# Substitutions in a minibinder against bacterial arsenate reductase

A cysteine in an arginine-rich loop marks the site on bacterial arsenate reductase that this 68-residue minibinder is designed to cover. All structures and binding effects described here come from modelling, and none is an experimental observation.

Target sequence: MAVTLWHNPRCSKSRQTLALLQDRGIAVTVRDYQKQPPSMIELQDVLRKLGQPASTLLRWKDSDLPKNASENDILAALAANPKLIERPAVITDTAARIGRPPEAVLEIV

Starting binder: DYYYYYYLYFYLNLYYYLYLLLNGDDNIEVDDEDDAFYARLAREVLRDGREGYRRAYYRYYERWRRHR

The binder's first helix, through Y4, Y5, Y9, L12, N13 and Y16, lies along the target helix carrying R15, Q16, L20 and D23. Binder loop residues D31 and D32 face a group of arginines, while D34, D35 and Y38 of the second helix surround target C11, S12 and K13. Each step is compared with the parent, the best design up to that point.

## The middle of the first helix and the acidic loop

Step 1, Y9->N, gives a far poorer predicted binder. Binder Y9 rests against target Q16 and hydrogen-bonds to E103, whereas the variant cannot be placed reliably on the target. Asparagine is probably too short to do both jobs.

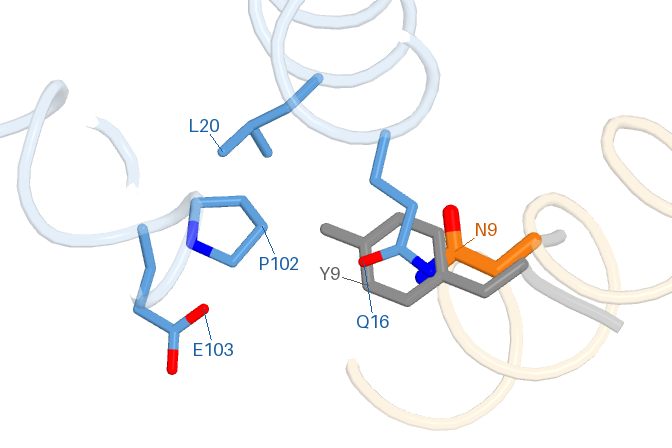
Y9->N beside target Q16, L20, P102 and E103, with the old side chain in gray, the new one in orange and target residues in blue. These views use one predicted model apiece and draw its polar contacts as dashes; some don't hold up in repeat predictions, and the text doesn't count them.

Step 2, Y9->L + D32->V, is also far inferior by the score, and its binding mode is uncertain. Leucine has no hydroxyl for target E103, and valine has no charge to continue the salt bridge from binder D32 to target R100. Either loss could be responsible.

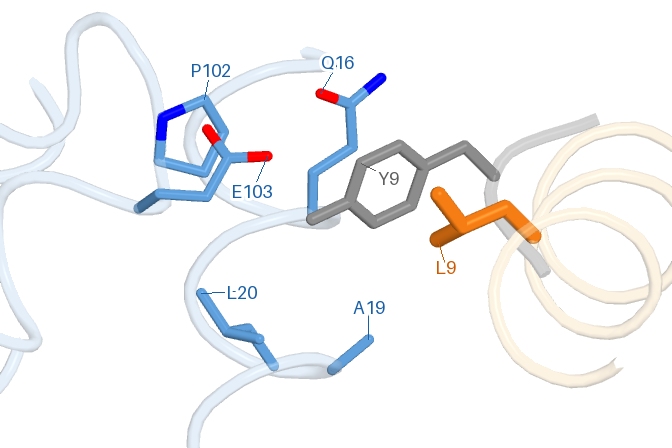
Y9->L near target Q16, L20, P102 and E103.

In step 3, D32->S is predicted to impair binding. The R100 salt bridge gives way to marginal contact with target S12, and the backbone of binder D31 loses its hydrogen bond to target R59. A neutral serine seems a poor match for such basic surroundings.

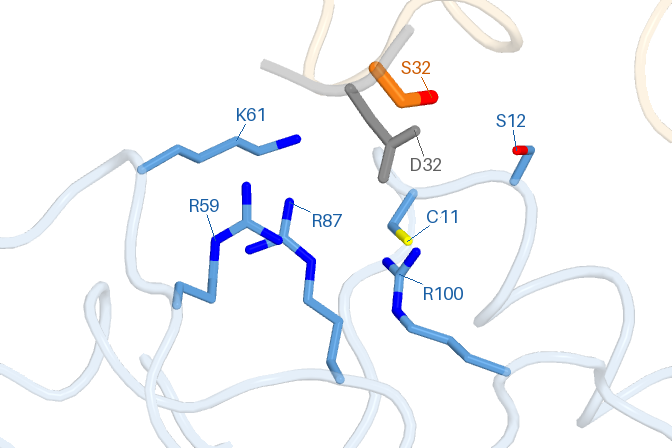
D32->S with target S12, R59, K61, R87 and R100.

L12->Y + D32->E, step 4, underperforms badly in silico and yields no dependable complex. Binder L12 sits against target R15 and Q16, where a tyrosine ring may not fit. Glutamate keeps the charge at position 32 but changes its reach, and the two effects cannot be separated.

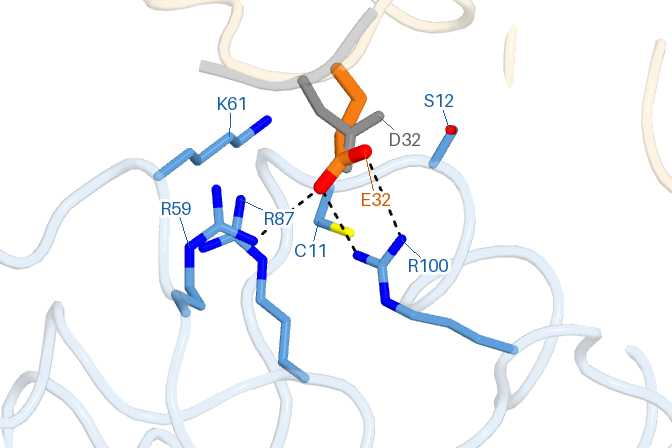
D32->E with target S12, R59, K61, R87 and R100.

Step 5, D31->E + D34->E, is predicted to improve binding greatly and becomes the parent. Binder D31 pairs with target R87 but lies near the like-charged D62. E31 keeps R87, no longer sits close to D62, and adds a salt bridge to R10 and a hydrogen bond to N8, while its backbone bonds to K61 as well as R59.

In the second helix, E34 retains the salt bridge to target K13 and adds hydrogen bonds to S12 and Q16. Binder D32 meanwhile trades R100 for R59 and R87. The extra methylene plausibly brings each carboxylate within reach of more partners, although the credit belongs to the pair.

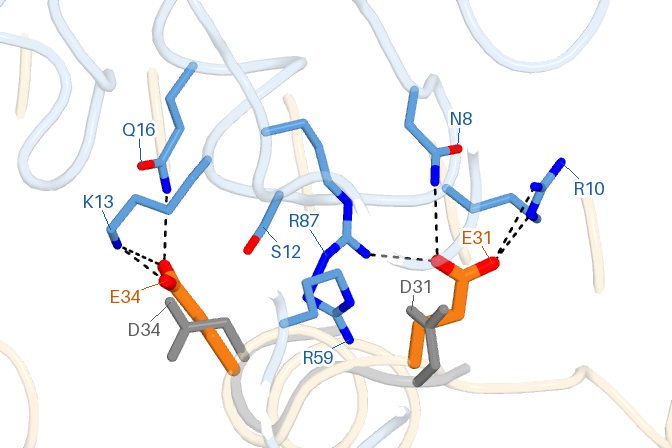
D31->E + D34->E among target N8, R10, S12, K13, Q16, R59 and R87.

## The first helix and the contact at target S12

Step 6, L8->R, leaves predicted binding about the same, so the parent stands. The leucine only grazes target A19, whereas arginine forms a salt bridge with D23. However, binder Y5 loses its hydrogen bonds to D23 and R24, and the E31 backbone loses its bond to R59, which may cancel the gain.

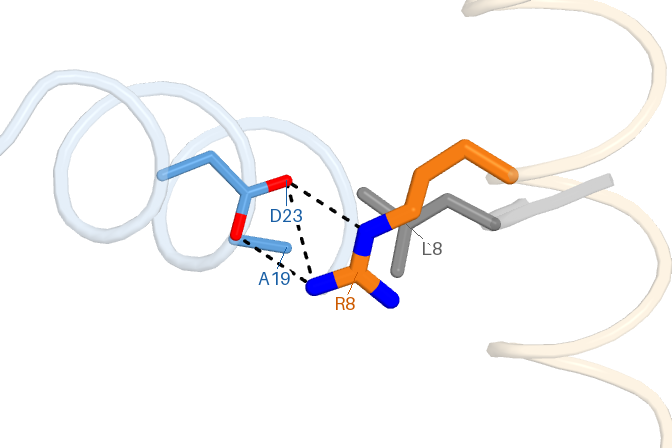
L8->R beside target A19 and D23.

With Y4->I + Y17->V, step 7 is far inferior by the score. Binder Y4 lies against target D23 and hydrogen-bonds to it, and Y17 brushes R10 and R15, but neither replacement keeps a stable contact. The binder shifts on the target, and E31 loses its bonds to N8, R10 and R59. New bonds from binder D25, N27 and E29 apparently do not compensate.

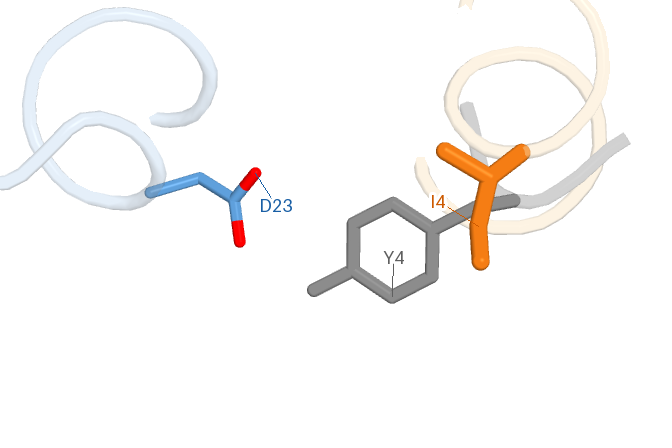
Y4->I beside target D23.

Step 8, Y9->K + Y17->T, is predicted to be very harmful and leaves the binder's placement unresolved. Lysine could in principle pair with target E103, but it lacks the flat ring that covers Q16. The loss of the lightly engaged Y17 may also contribute.

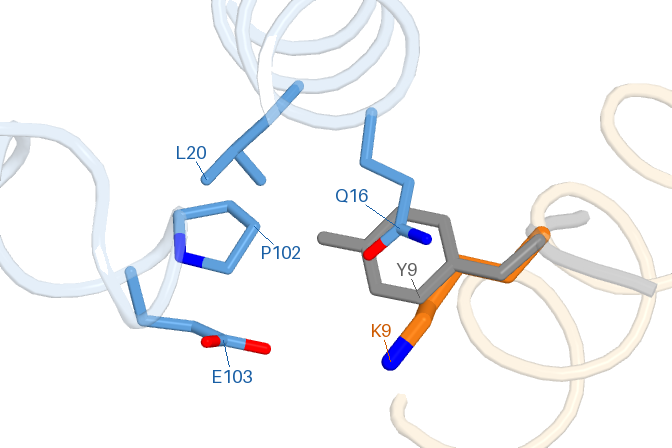
Y9->K near target Q16, L20, P102 and E103.

Y38->W, step 9, is predicted to be harmless but brings no advantage, and is not kept. Tyrosine lies against target S12, whereas the larger indole makes only glancing contact, and binder E34 loses its hydrogen bond to Q16. This position appears to tolerate either ring.

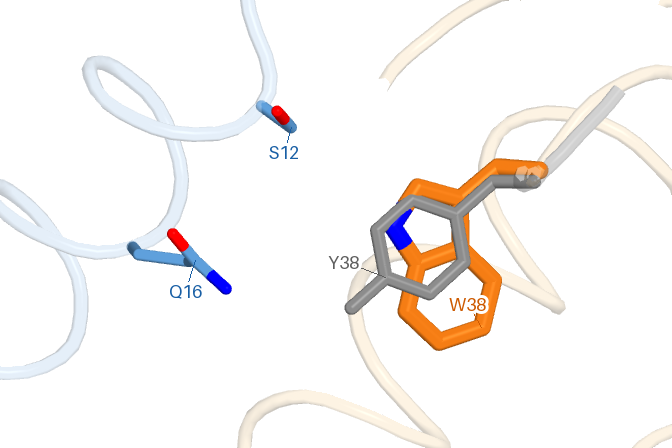
Y38->W with target S12 and Q16.

In step 10, Y4->F is level with the parent by the score and is likewise set aside. Phenylalanine still rests on target D23 without the hydrogen bond, suggesting that the hydroxyl is dispensable as long as the ring remains.

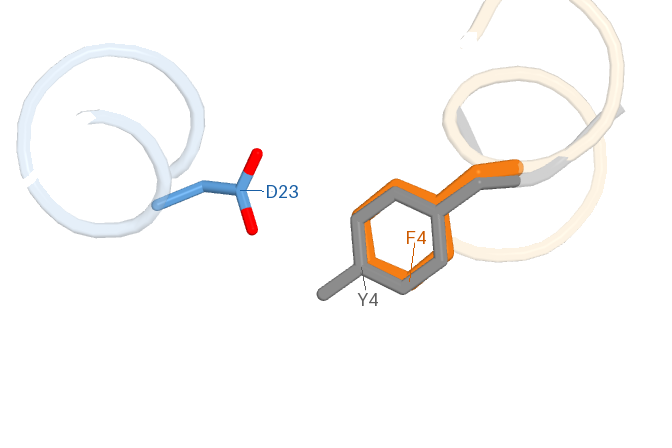
Y4->F beside target D23.

Step 11, Y5->L + L8->R, gives a better predicted binder and is carried forward. Binder Y5 contacts target L20 and hydrogen-bonds to D23 and R24, whereas L5 settles against E103. R8 again pairs with D23, binder L12 gains contact with A19, and the E31 backbone bond to R59 is lost.

Since L8->R alone is neutral on the same parent, Y5->L makes the difference in this setting, though it is not tested alone. Leucine may suit the position once R8 has displaced tyrosine as a partner for D23.

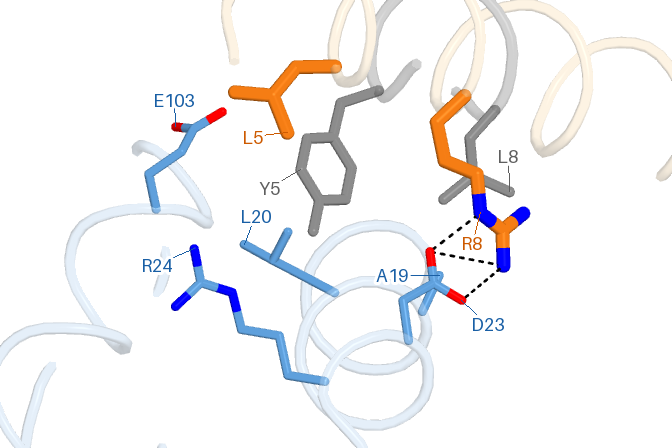
Y5->L + L8->R with target A19, L20, D23, R24 and E103.

## The second helix and the contacts around target D23

E34->D + D35->F, step 12, is predicted to impair binding severely, and no reliable arrangement emerges. Binder D35 nestles against target C11 and S12, hydrogen-bonds to the S12 backbone and side chain, and pairs with R15. Phenylalanine can supply none of these polar bonds. Aspartate at position 34 is compatible with a modelled complex in the starting design, so suspicion falls mainly on D35->F, although it is not isolated.

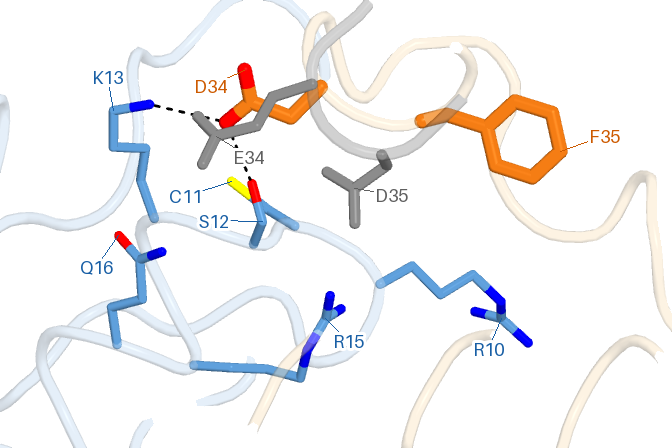
E34->D + D35->F with target C11, S12, K13, R15 and Q16.

Step 13, R8->Q, underperforms the parent in silico. The salt bridge to target D23 dwindles to slight contact. With binder Y5 no longer present to bond to that aspartate, the positive charge at position 8 probably matters more than it does in step 6.

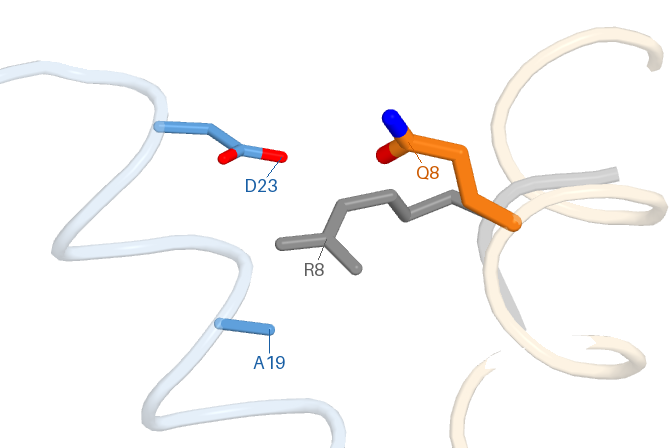
R8->Q beside target A19 and D23.

Step 14, Y4->M + Y9->K, produces a far poorer predicted binder whose position on the target is uncertain. It removes both the ring over target D23 and the ring that, in this parent, touches Q16 and P102 and hydrogen-bonds to E103. The result fits the other replacements of Y9, but methionine may share the blame.

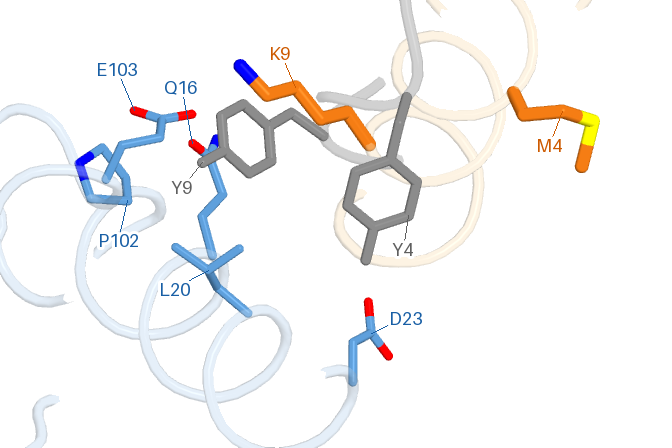
Y4->M + Y9->K with target Q16, L20, D23, P102 and E103.

## The periphery and the contact at target K13

In step 15, Y6->F is predicted to be helpful and enters the parent. Neither side chain makes lasting contact with the target, yet binder Y4 and L5 both gain contact with target L20. The helix may seat a little differently, but the contacts do not show why removing this hydroxyl helps.

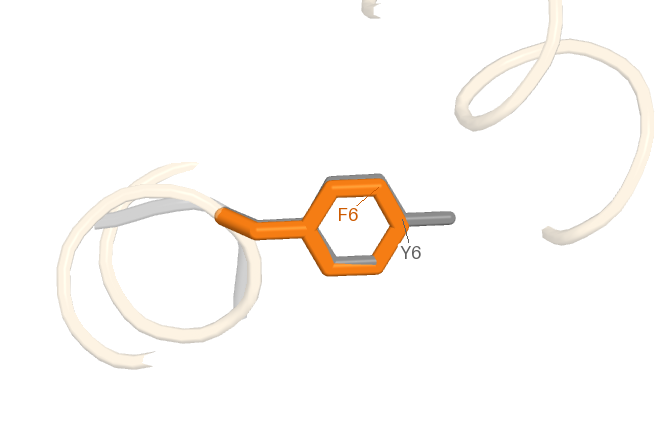
Y6->F, with no target residue near enough to be drawn.

Step 16, E29->P + W64->F, makes no clear difference by the score and is not retained. Proline lies against target R10, which the glutamate only skims, and position 64 in the third helix stays clear of the target. Binder R8 gains packing against D23 and binder D32 regains its salt bridge to R100, but the added contacts bring no predicted benefit.

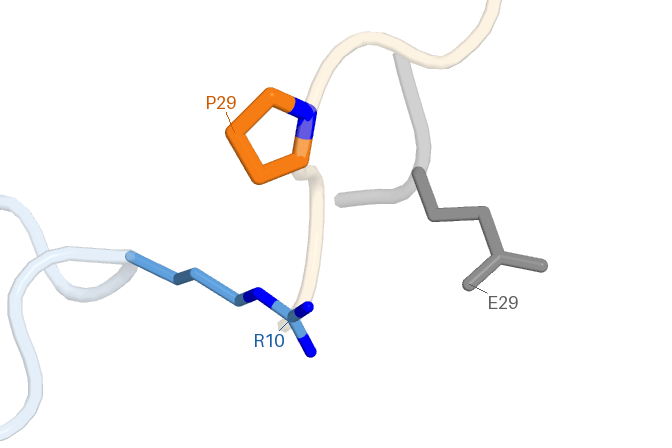
E29->P beside target R10.

E34->T, step 17, is predicted to be harmful. Threonine makes only faint contact with target S12 and K13, giving up the K13 salt bridge and the hydrogen bonds to S12 and Q16. Binder L5, Y9 and E31 also lose contacts with L20, P102 and N8, respectively. A short, uncharged side chain seems unable to span this polar patch.

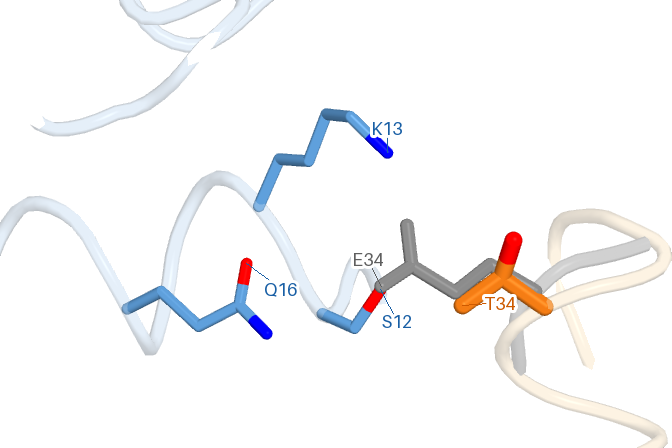
E34->T with target S12, K13 and Q16.

## The interface as a whole

The best design is that of step 15, which carries Y5->L + Y6->F + L8->R + D31->E + D34->E. It is far superior to the starting design by the score, and its interface is predicted with confidence.

Final binder: DYYYLFYRYFYLNLYYYLYLLLNGDDNIEVEDEEDAFYARLAREVLRDGREGYRRAYYRYYERWRRHR

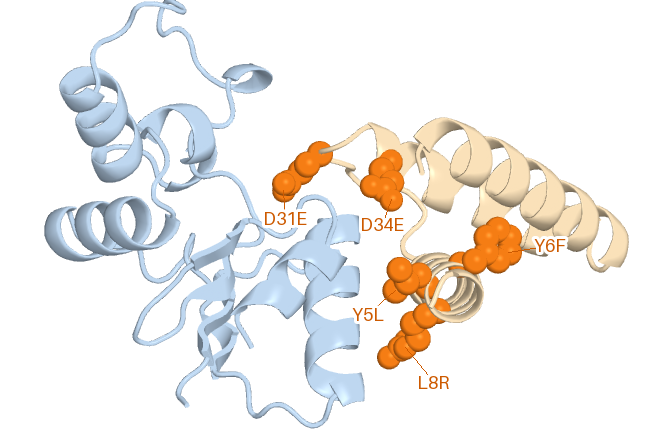
The final complex, with the target in pale blue, the binder in pale orange and side chains that differ from the start as orange spheres.

The predictions favor acidic binder residues against the target's basic face: E31 for N8, R10 and R87, D32 for R59, K61 and R87, E34 for S12, K13 and Q16, and D35 for S12 and R15. Glutamate is preferred to aspartate at 31 and 34 when both change together, and the neutral replacements tried alone at 32 and 34 weaken predicted binding.

Along the first helix, the models favor tyrosine at 9 to cover target Q16, L20 and P102 and bond to E103. They also favor tyrosine or phenylalanine at 4, leucine at 5 together with arginine at 8 for target D23, and phenylalanine at 6. Binder L12, N13 and Y16 gather around target R15, although none is varied alone, and position 38 accepts tyrosine or tryptophan.

The changes to avoid, according to the predictions, are replacing Y9 and removing charge from R8, D32 or E34. Non-aromatic residues at 4, a smaller residue at 17 and bulky rings at 12 or 35 also warrant caution, though that evidence comes only from paired substitutions.